# Designing a nanobody against gibberellin regulated protein

The target is gibberellin regulated protein from Pentapetalae: MHEFAACGGKCNVRCSKASQHDLCIKDCNICCQKCNGCVPSGTFGHRDECPCYRDMKNSKGGPKCP

The starting binder is a nanobody, numbered sequentially along its chain: EVQLVESGGGQVETGGSLRLSCQASGSTSSIYFMAWFRQRPGKEREFVATILISDGSTTYGSSVKGRFTISRDNAKSTVYLQMNSLKPEDTAVYYCYANLGNRESWGQGTQVTVSS

In silico complex, binder last:
Amino acid sequence: MHEFAACGGKCNVRCSKASQHDLCIKDCNICCQKCNGCVPSGTFGHRDECPCYRDMKNSKGGPKCP
Amino acid sequence: EVQLVESGGGQVETGGSLRLSCQASGSTSSIYFMAWFRQRPGKEREFVATILISDGSTTYGSSVKGRFTISRDNAKSTVYLQMNSLKPEDTAVYYCYANLGNRESWGQGTQVTVSS
Repeated sequence: MHEFAACGGKCNVRCSKASQHDLCIKDCNICCQKCNGCVPSGTFGHRDECPCYRDMKNSKGGPKCP
Repeated sequence: EVQLVESGGGQVETGGSLRLSCQASGSTSSIYFMAWFRQRPGKEREFVATILISDGSTTYGSSVKGRFTISRDNAKSTVYLQMNSLKPEDTAVYYCYANLGNRESWGQGTQVTVSS
């Protein structure tokens, strides 16, 4: 599986328990593309697996990526 | 629900240039990013370049960085791959890819052949 072609599947897993599912899918796939296909495992946490994803910030300084 | 049609493939000499196009149709407002992949003879499909639709952010595979440029038409859901300084090892079928979040779409591919 190519890292960018896997973003959809990884984000489906990541966002499967999100209360704002469509927003989670959007932000996850954007972050995945910007971070060379890396998405943390599971539905939450594990953010150190993907430092780029972990460290991306929104305009208010909070985490951009779900 | 998104269809992708590649064009612009063909035969070109080493050192030459080609420009591939990929036109998306259907639910194109749902596309988050687009990409080019290629499959060289006897190899698995490999990443070439990607562009984020919302802000134009790009990333390139190491073997093509500096020679290939992905771009898009802001008014249309069309992406391009400008291929310069072509080498025989760039010979491949090139595929357009679109990420729609929980869904994805692939084009049928276009052949690029670089001769010496």

All structures and binding effects here are computed predictions rather than laboratory measurements.

## Mutant 1

How would you describe the impact of the binder edits Tyr32 to Phe and Phe33 to Asn?

Prediction: Strongly negative, most likely. In CDR1, Tyr32 rests against target Lys26, and Phe33 against target Phe4, Cys7 and Gln33. The mutant loses a hydroxyl and a ring together and cannot be placed reliably. The starting design remains the template, the best design so far.

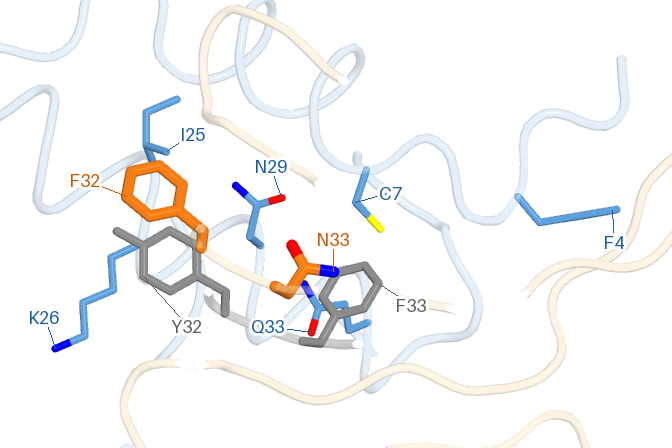
Tyr32 to Phe and Phe33 to Asn near target Phe4, Cys7, Lys26 and Gln33, with old side chains gray, new ones orange and target residues blue. Only one of the repeated predictions is pictured each time, with dashes for its possible hydrogen bonds; the text counts only contacts that most of the models share.

## Mutant 2

What do Phe33 to Leu and Gly101 to Asp do to binding?

Prediction: They impair it severely. No dependable pose emerges. Leucine lacks the flat face of Phe33, while aspartate adds charge where CDR3 grazes target Gly8, Ile25 and Asn29. Either could be responsible.

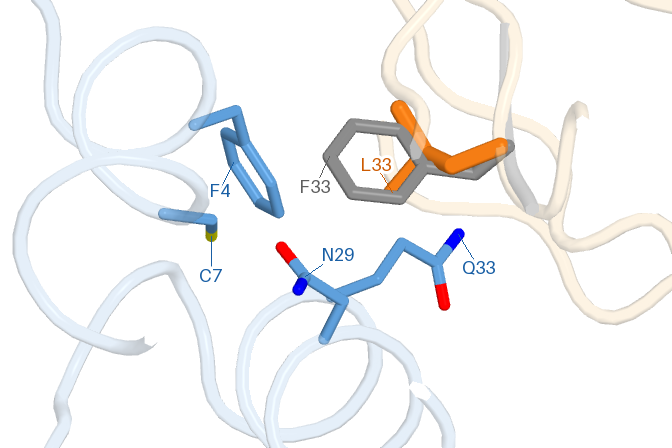
Phe33 to Leu, overlaid on the template's pose, near target Phe4, Cys7 and Gln33.

## Mutant 3

How would binding shift if the binder took on Tyr32 to Gln?

Prediction: It would likely weaken. Glutamine still touches target Lys26, and binder Gly101 gains a backbone hydrogen bond to target Asn29. A flexible amide may support the lysine less well than a ring does.

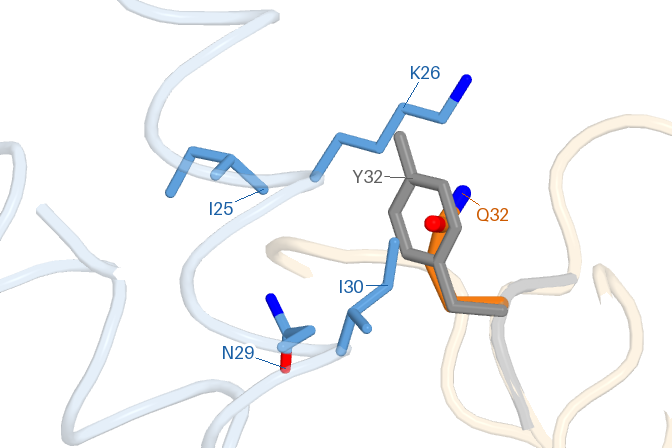
Tyr32 to Gln beside target Lys26 and Asn29.

## Mutant 4

In brief, what is the binding consequence of Tyr97 to Trp?

Prediction: Large improvement. Tyr97 in CDR3 contacts target Ala5, whereas tryptophan reaches Phe4 as well. Binder Phe33 also picks up target Asn29. The larger ring system probably buries more of this nonpolar helical patch. This mutant becomes the template.

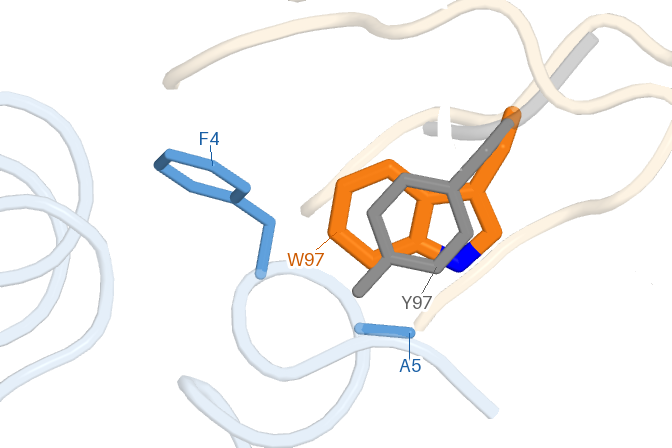
Tyr97 to Trp beside target Phe4 and Ala5.

## Mutant 5

Is the mutant with Leu52 to Thr and Ser57 to His an improvement on the template?

Prediction: No, a step backward. In CDR2, Leu52 lies against target Ile30 and Gln33; threonine trades this for a hydrogen bond to Gln33. His57 keeps serine's backbone bond to Gln33 and adds contact with target Lys34. Lost nonpolar contact may outweigh these gains, though the edits are not separated.

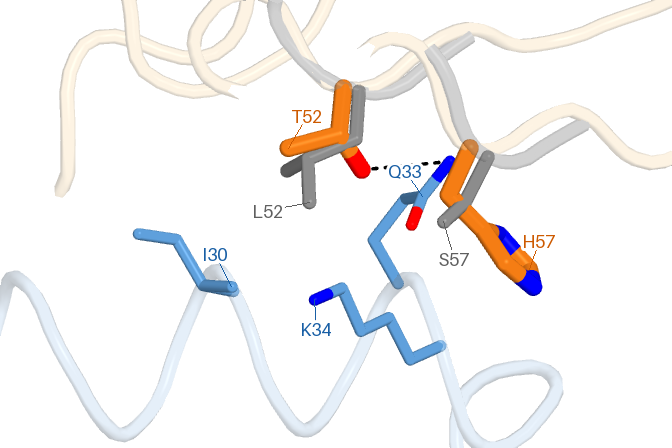
Leu52 to Thr and Ser57 to His near target Ile30, Gln33 and Lys34.

## Mutant 6

What impact does Phe33 to Ser have on binding?

Prediction: A strongly negative one, most likely. The model finds no convincing pose. Serine is probably too small and polar to replace a ring that spans target Phe4, Cys7, Asn29 and Gln33.

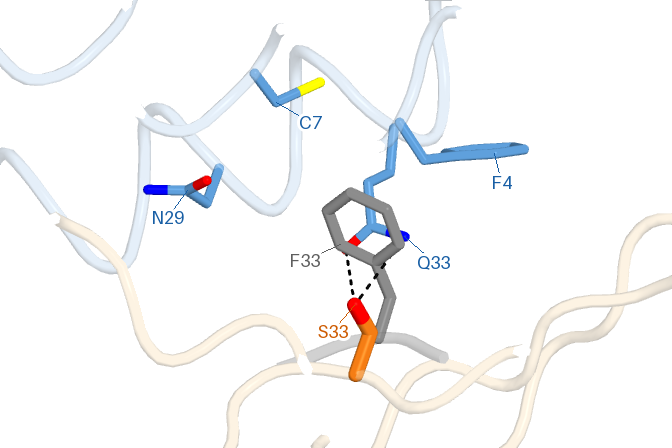
Phe33 to Ser near target Phe4, Cys7, Asn29 and Gln33.

## Mutant 7

What do Ser57 to Phe and Asn102 to Val do to binding?

Prediction: They enhance it. Phe57 retains the backbone bond to target Gln33 and leans on Lys34. In CDR3, Val102 settles against target Asn12 and Ile25, which asparagine only brushes. Binder Gly101 gains a backbone hydrogen bond to target Asn29. Either edit could supply the benefit, and both join Trp97 in the template.

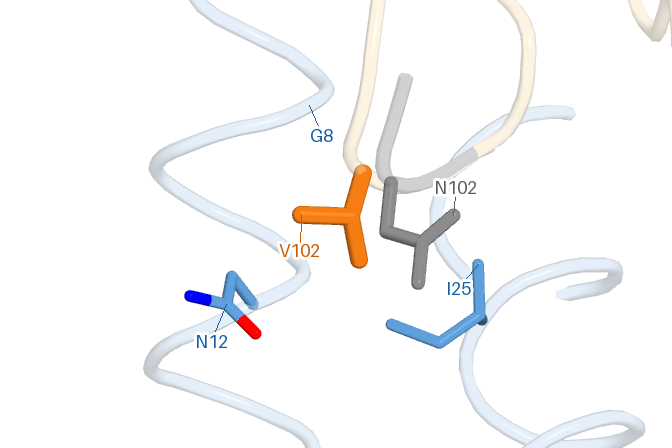
Asn102 to Val near target Gly8, Asn12 and Ile25.

## Mutant 8

How would binding shift with Tyr32 to Thr and Leu52 to Asn?

Prediction: It would likely weaken sharply. The mutant has no reliable pose. Small polar groups replace both the ring on target Lys26 and the hydrocarbon on Ile30 and Gln33, plausibly loosening the hold of both loops on that helix.

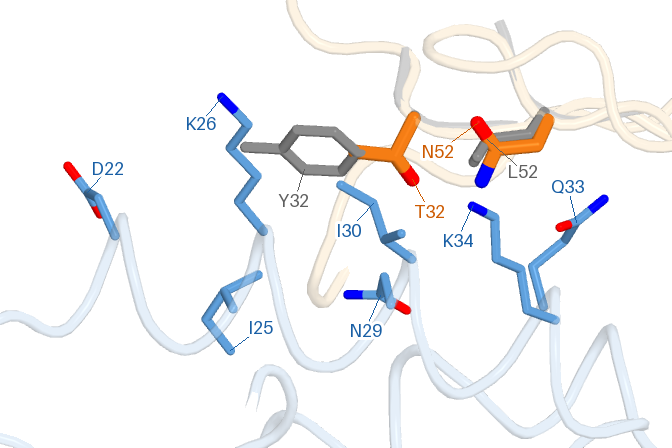
Tyr32 to Thr and Leu52 to Asn, overlaid on the template's pose, near target Lys26, Ile30 and Gln33.

## Mutant 9

In brief, what follows for binding from Phe33 to Arg and Ile51 to Glu?

Prediction: Steep decline. The binder's placement becomes uncertain. Arginine brings charge to the nonpolar patch at target Phe4 and Cys7. Ile51 in CDR2 hardly meets target Gln33, so glutamate there might instead disturb the binder itself.

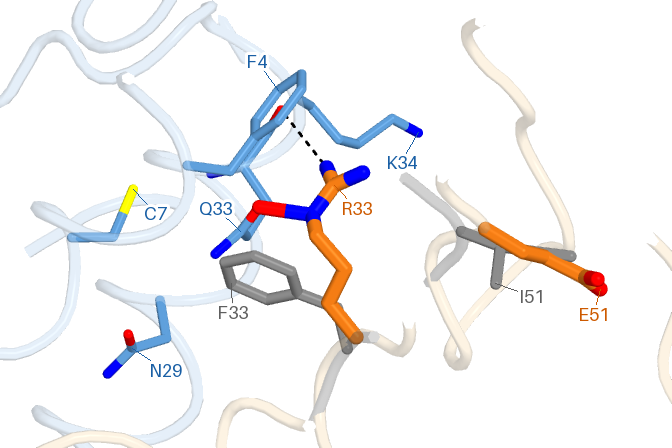
Phe33 to Arg and Ile51 to Glu near target Phe4, Cys7 and Gln33.

## Mutant 10

Does Leu52 to Val improve on the template?

Prediction: No, a step backward. Valine keeps target Ile30 and Gln33 and adds Lys34. Binder Thr50 gains a hydrogen bond to Gln33, but Phe57 loses its backbone bond to that residue. The shorter side chain may shift how CDR2 sits.

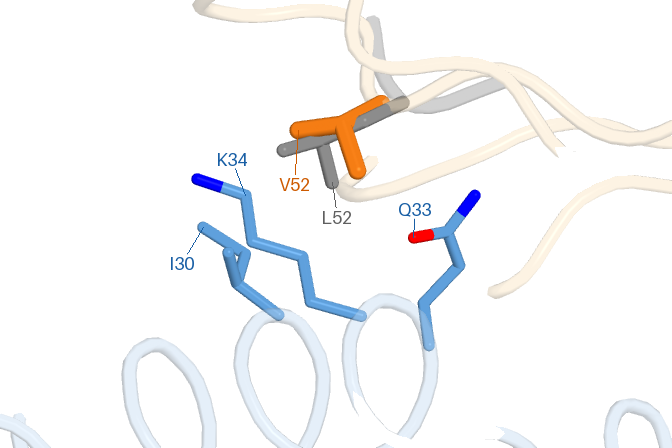
Leu52 to Val beside target Ile30, Gln33 and Lys34.

## Mutant 11

How would you describe the impact of Leu52 to Phe on binding?

Prediction: Strongly negative, most likely. No trustworthy pose is found. Phenylalanine is hydrophobic like leucine, but its rigid ring may be too bulky for the space beside target Ile30 and Gln33.

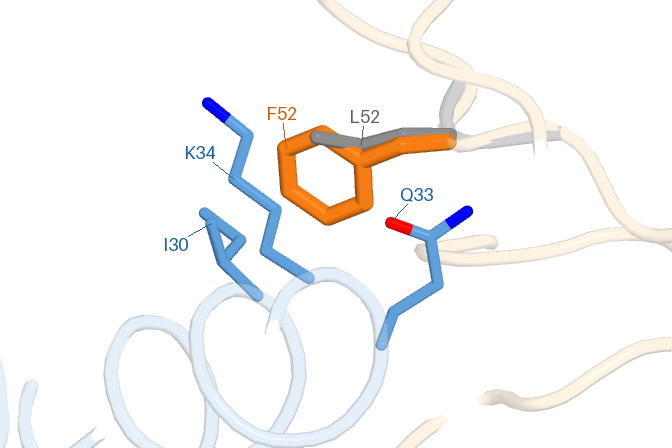
Leu52 to Phe, overlaid on the template's pose, near target Ile30 and Gln33.

## Mutant 12

What does Val102 to Ser do to binding?

Prediction: It leaves binding about unchanged. Serine replaces valine's packing against target Asn12 and Ile25 with backbone and side-chain hydrogen bonds to Asn12, while binder Gly101 loses its bond to target Asn29. The exchanges seem to balance. The template keeps valine.

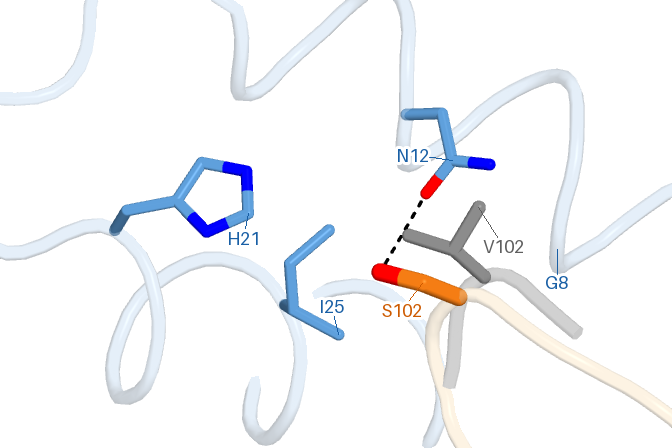
Val102 to Ser near target Asn12 and Ile25.

## Mutant 13

How would binding shift with Leu52 to Arg and Asn99 to Leu?

Prediction: It would likely weaken greatly. The complex cannot be modelled with confidence. Asn99 in CDR3 touches and hydrogen-bonds to target Asn29, a bond leucine's side chain cannot make. Arginine meanwhile puts charge beside target Ile30, so the cause is ambiguous.

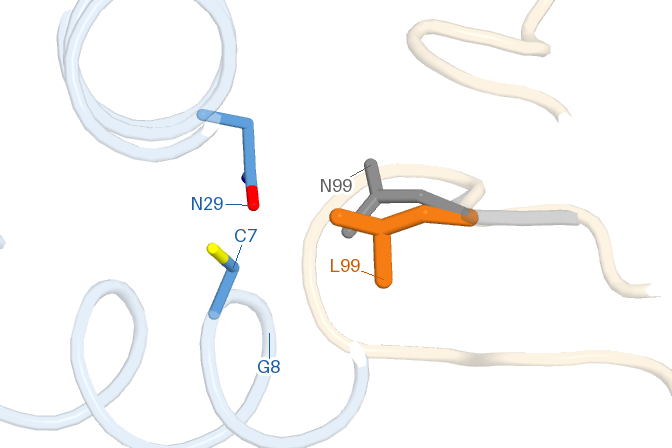
Asn99 to Leu, overlaid on the template's pose, near target Cys7, Gly8 and Asn29.

## Mutant 14

In brief, what is the binding consequence of Tyr32 to Lys?

Prediction: Large decline. Tyrosine lies against target Lys26, but the new lysine makes no lasting contact with the target. Repulsion between the positive charges may compound the loss of the ring.

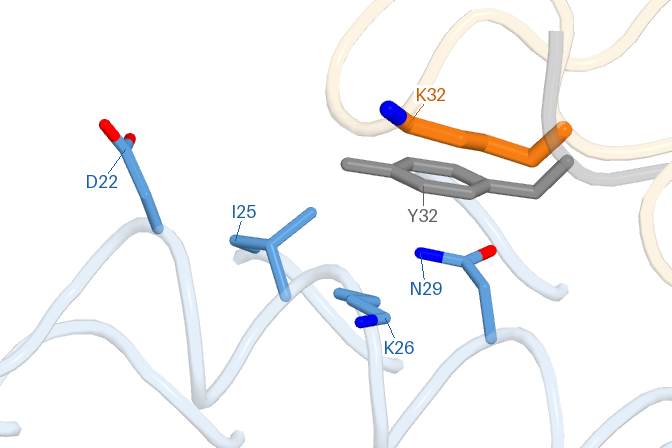
Tyr32 to Lys near target Asp22 and Lys26.

## Mutant 15

Is Tyr32 to His an improvement on the template?

Prediction: No, roughly equal. Histidine preserves the contact with target Lys26 and also touches Asn29. Since glutamine and lysine fare worse than tyrosine, a flat ring seems to be the useful feature. Tyr32 stays.

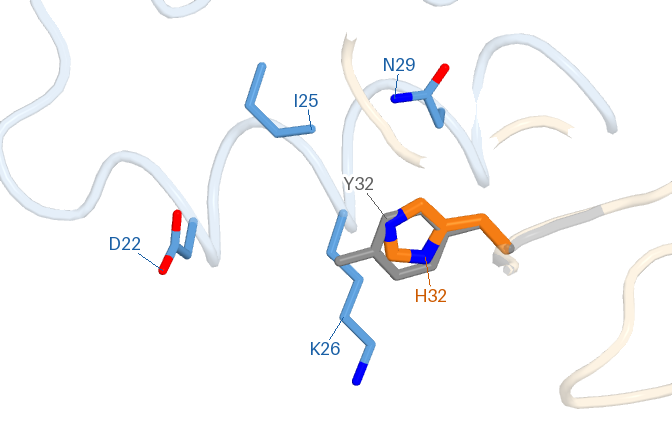
Tyr32 to His beside target Lys26 and Asn29.

## Mutant 16

What impact do Phe33 to Asn and Phe57 to Ser have on binding?

Prediction: A strongly negative one, most likely. No credible pose remains once the rings facing target Phe4 and Lys34 are gone. Earlier templates dock well with Ser57, making position 33 the likelier cause.

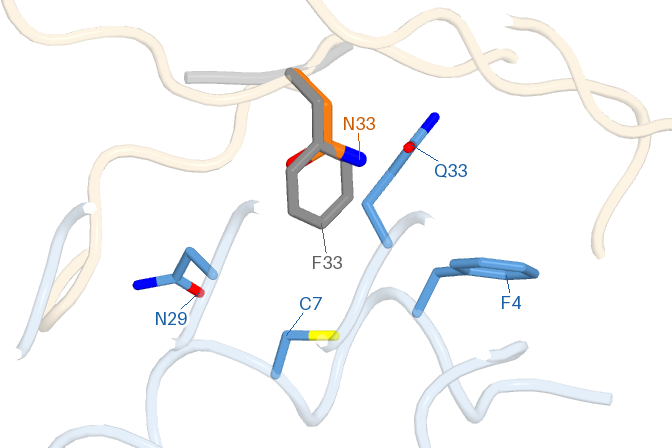
Phe33 to Asn, overlaid on the template's pose, near target Phe4, Cys7 and Gln33.

## Mutant 17

What does Phe33 to Ser do to binding in the current template?

Prediction: It impairs it severely. This time a pose forms, with serine hydrogen-bonded to target Gln33 but no longer covering Phe4, Cys7 or Asn29. Binder Thr50 swaps its packing against Phe4 and Gln33 for a hydrogen bond to Gln33. Binder Leu52 gains target Lys34, and Phe57 loses its backbone bond. The ring apparently holds its neighbours in place too.

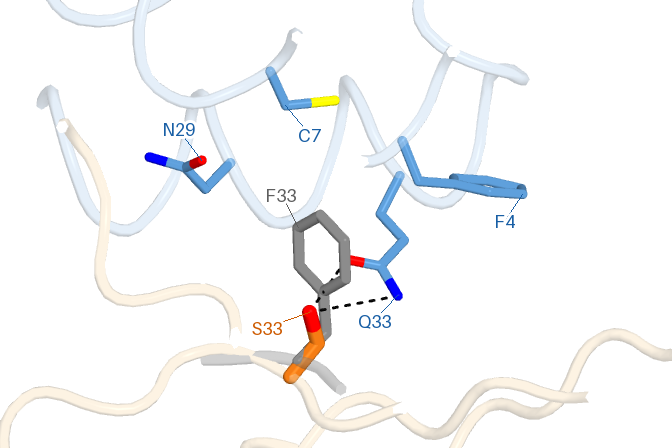
Phe33 to Ser near target Phe4, Cys7, Asn29 and Gln33.

## Mutant 18

How would binding shift with Leu52 to Arg alone?

Prediction: It would likely weaken sharply. Again the pose is unreliable. A long, positive side chain probably fits poorly against target Ile30 and near Lys34. This edit could suffice to explain mutant 13, leaving the cost of Asn99 to Leu unknown.

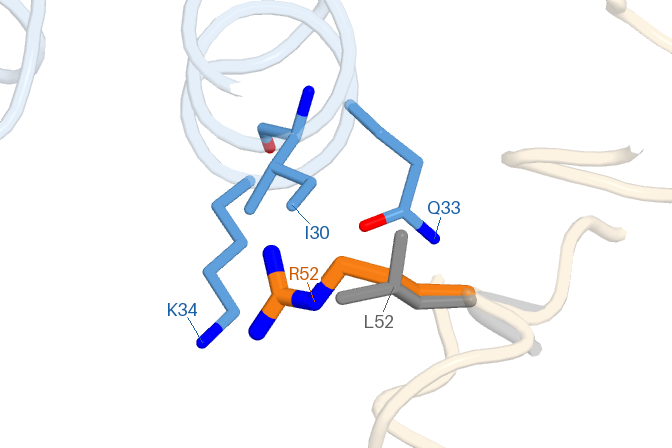
Leu52 to Arg, overlaid on the template's pose, near target Ile30, Gln33 and Lys34.

## The resulting design

The best design is mutant 7, carrying Tyr97 to Trp, Ser57 to Phe and Asn102 to Val. It has a confidently modelled interface and is predicted to bind far better than the start.

Its sequence is: EVQLVESGGGQVETGGSLRLSCQASGSTSSIYFMAWFRQRPGKEREFVATILISDGFTTYGSSVKGRFTISRDNAKSTVYLQMNSLKPEDTAVYYCWANLGVRESWGQGTQVTVSS

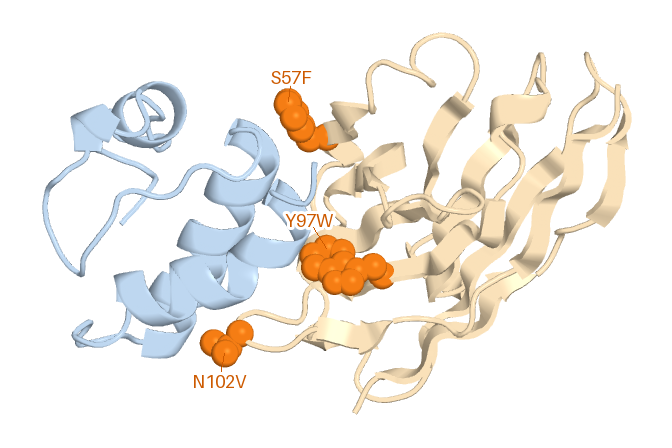
The final complex, with the target pale blue, the binder pale orange and the changed side chains as orange spheres.

## What this target wants

The predictions favor aromatic cover around target Phe4. Binder Phe33 spans Phe4, Cys7, Asn29 and Gln33, and every mutant replacing it fares far worse. Trp97 covers Phe4 and Ala5, with binder Phe47, Thr50 and Thr59 also surrounding Phe4.

Along the helix bearing target Lys26 and Ile30, they favor tyrosine or histidine at binder position 32 and leucine at 52. Binder Phe57 lies against target Lys34, though its separate benefit is unproven. Position 102 accepts valine or serine beside target Asn12.

The modelled interface also retains a salt bridge from binder Asp55 to target Lys34, and hydrogen bonds from binder Asn99 and Gly101 to target Asn29.

The predictions argue against losing the ring at binder position 33, shrinking or enlarging Leu52, and placing positive charge at 32 or 52, near the target's lysines.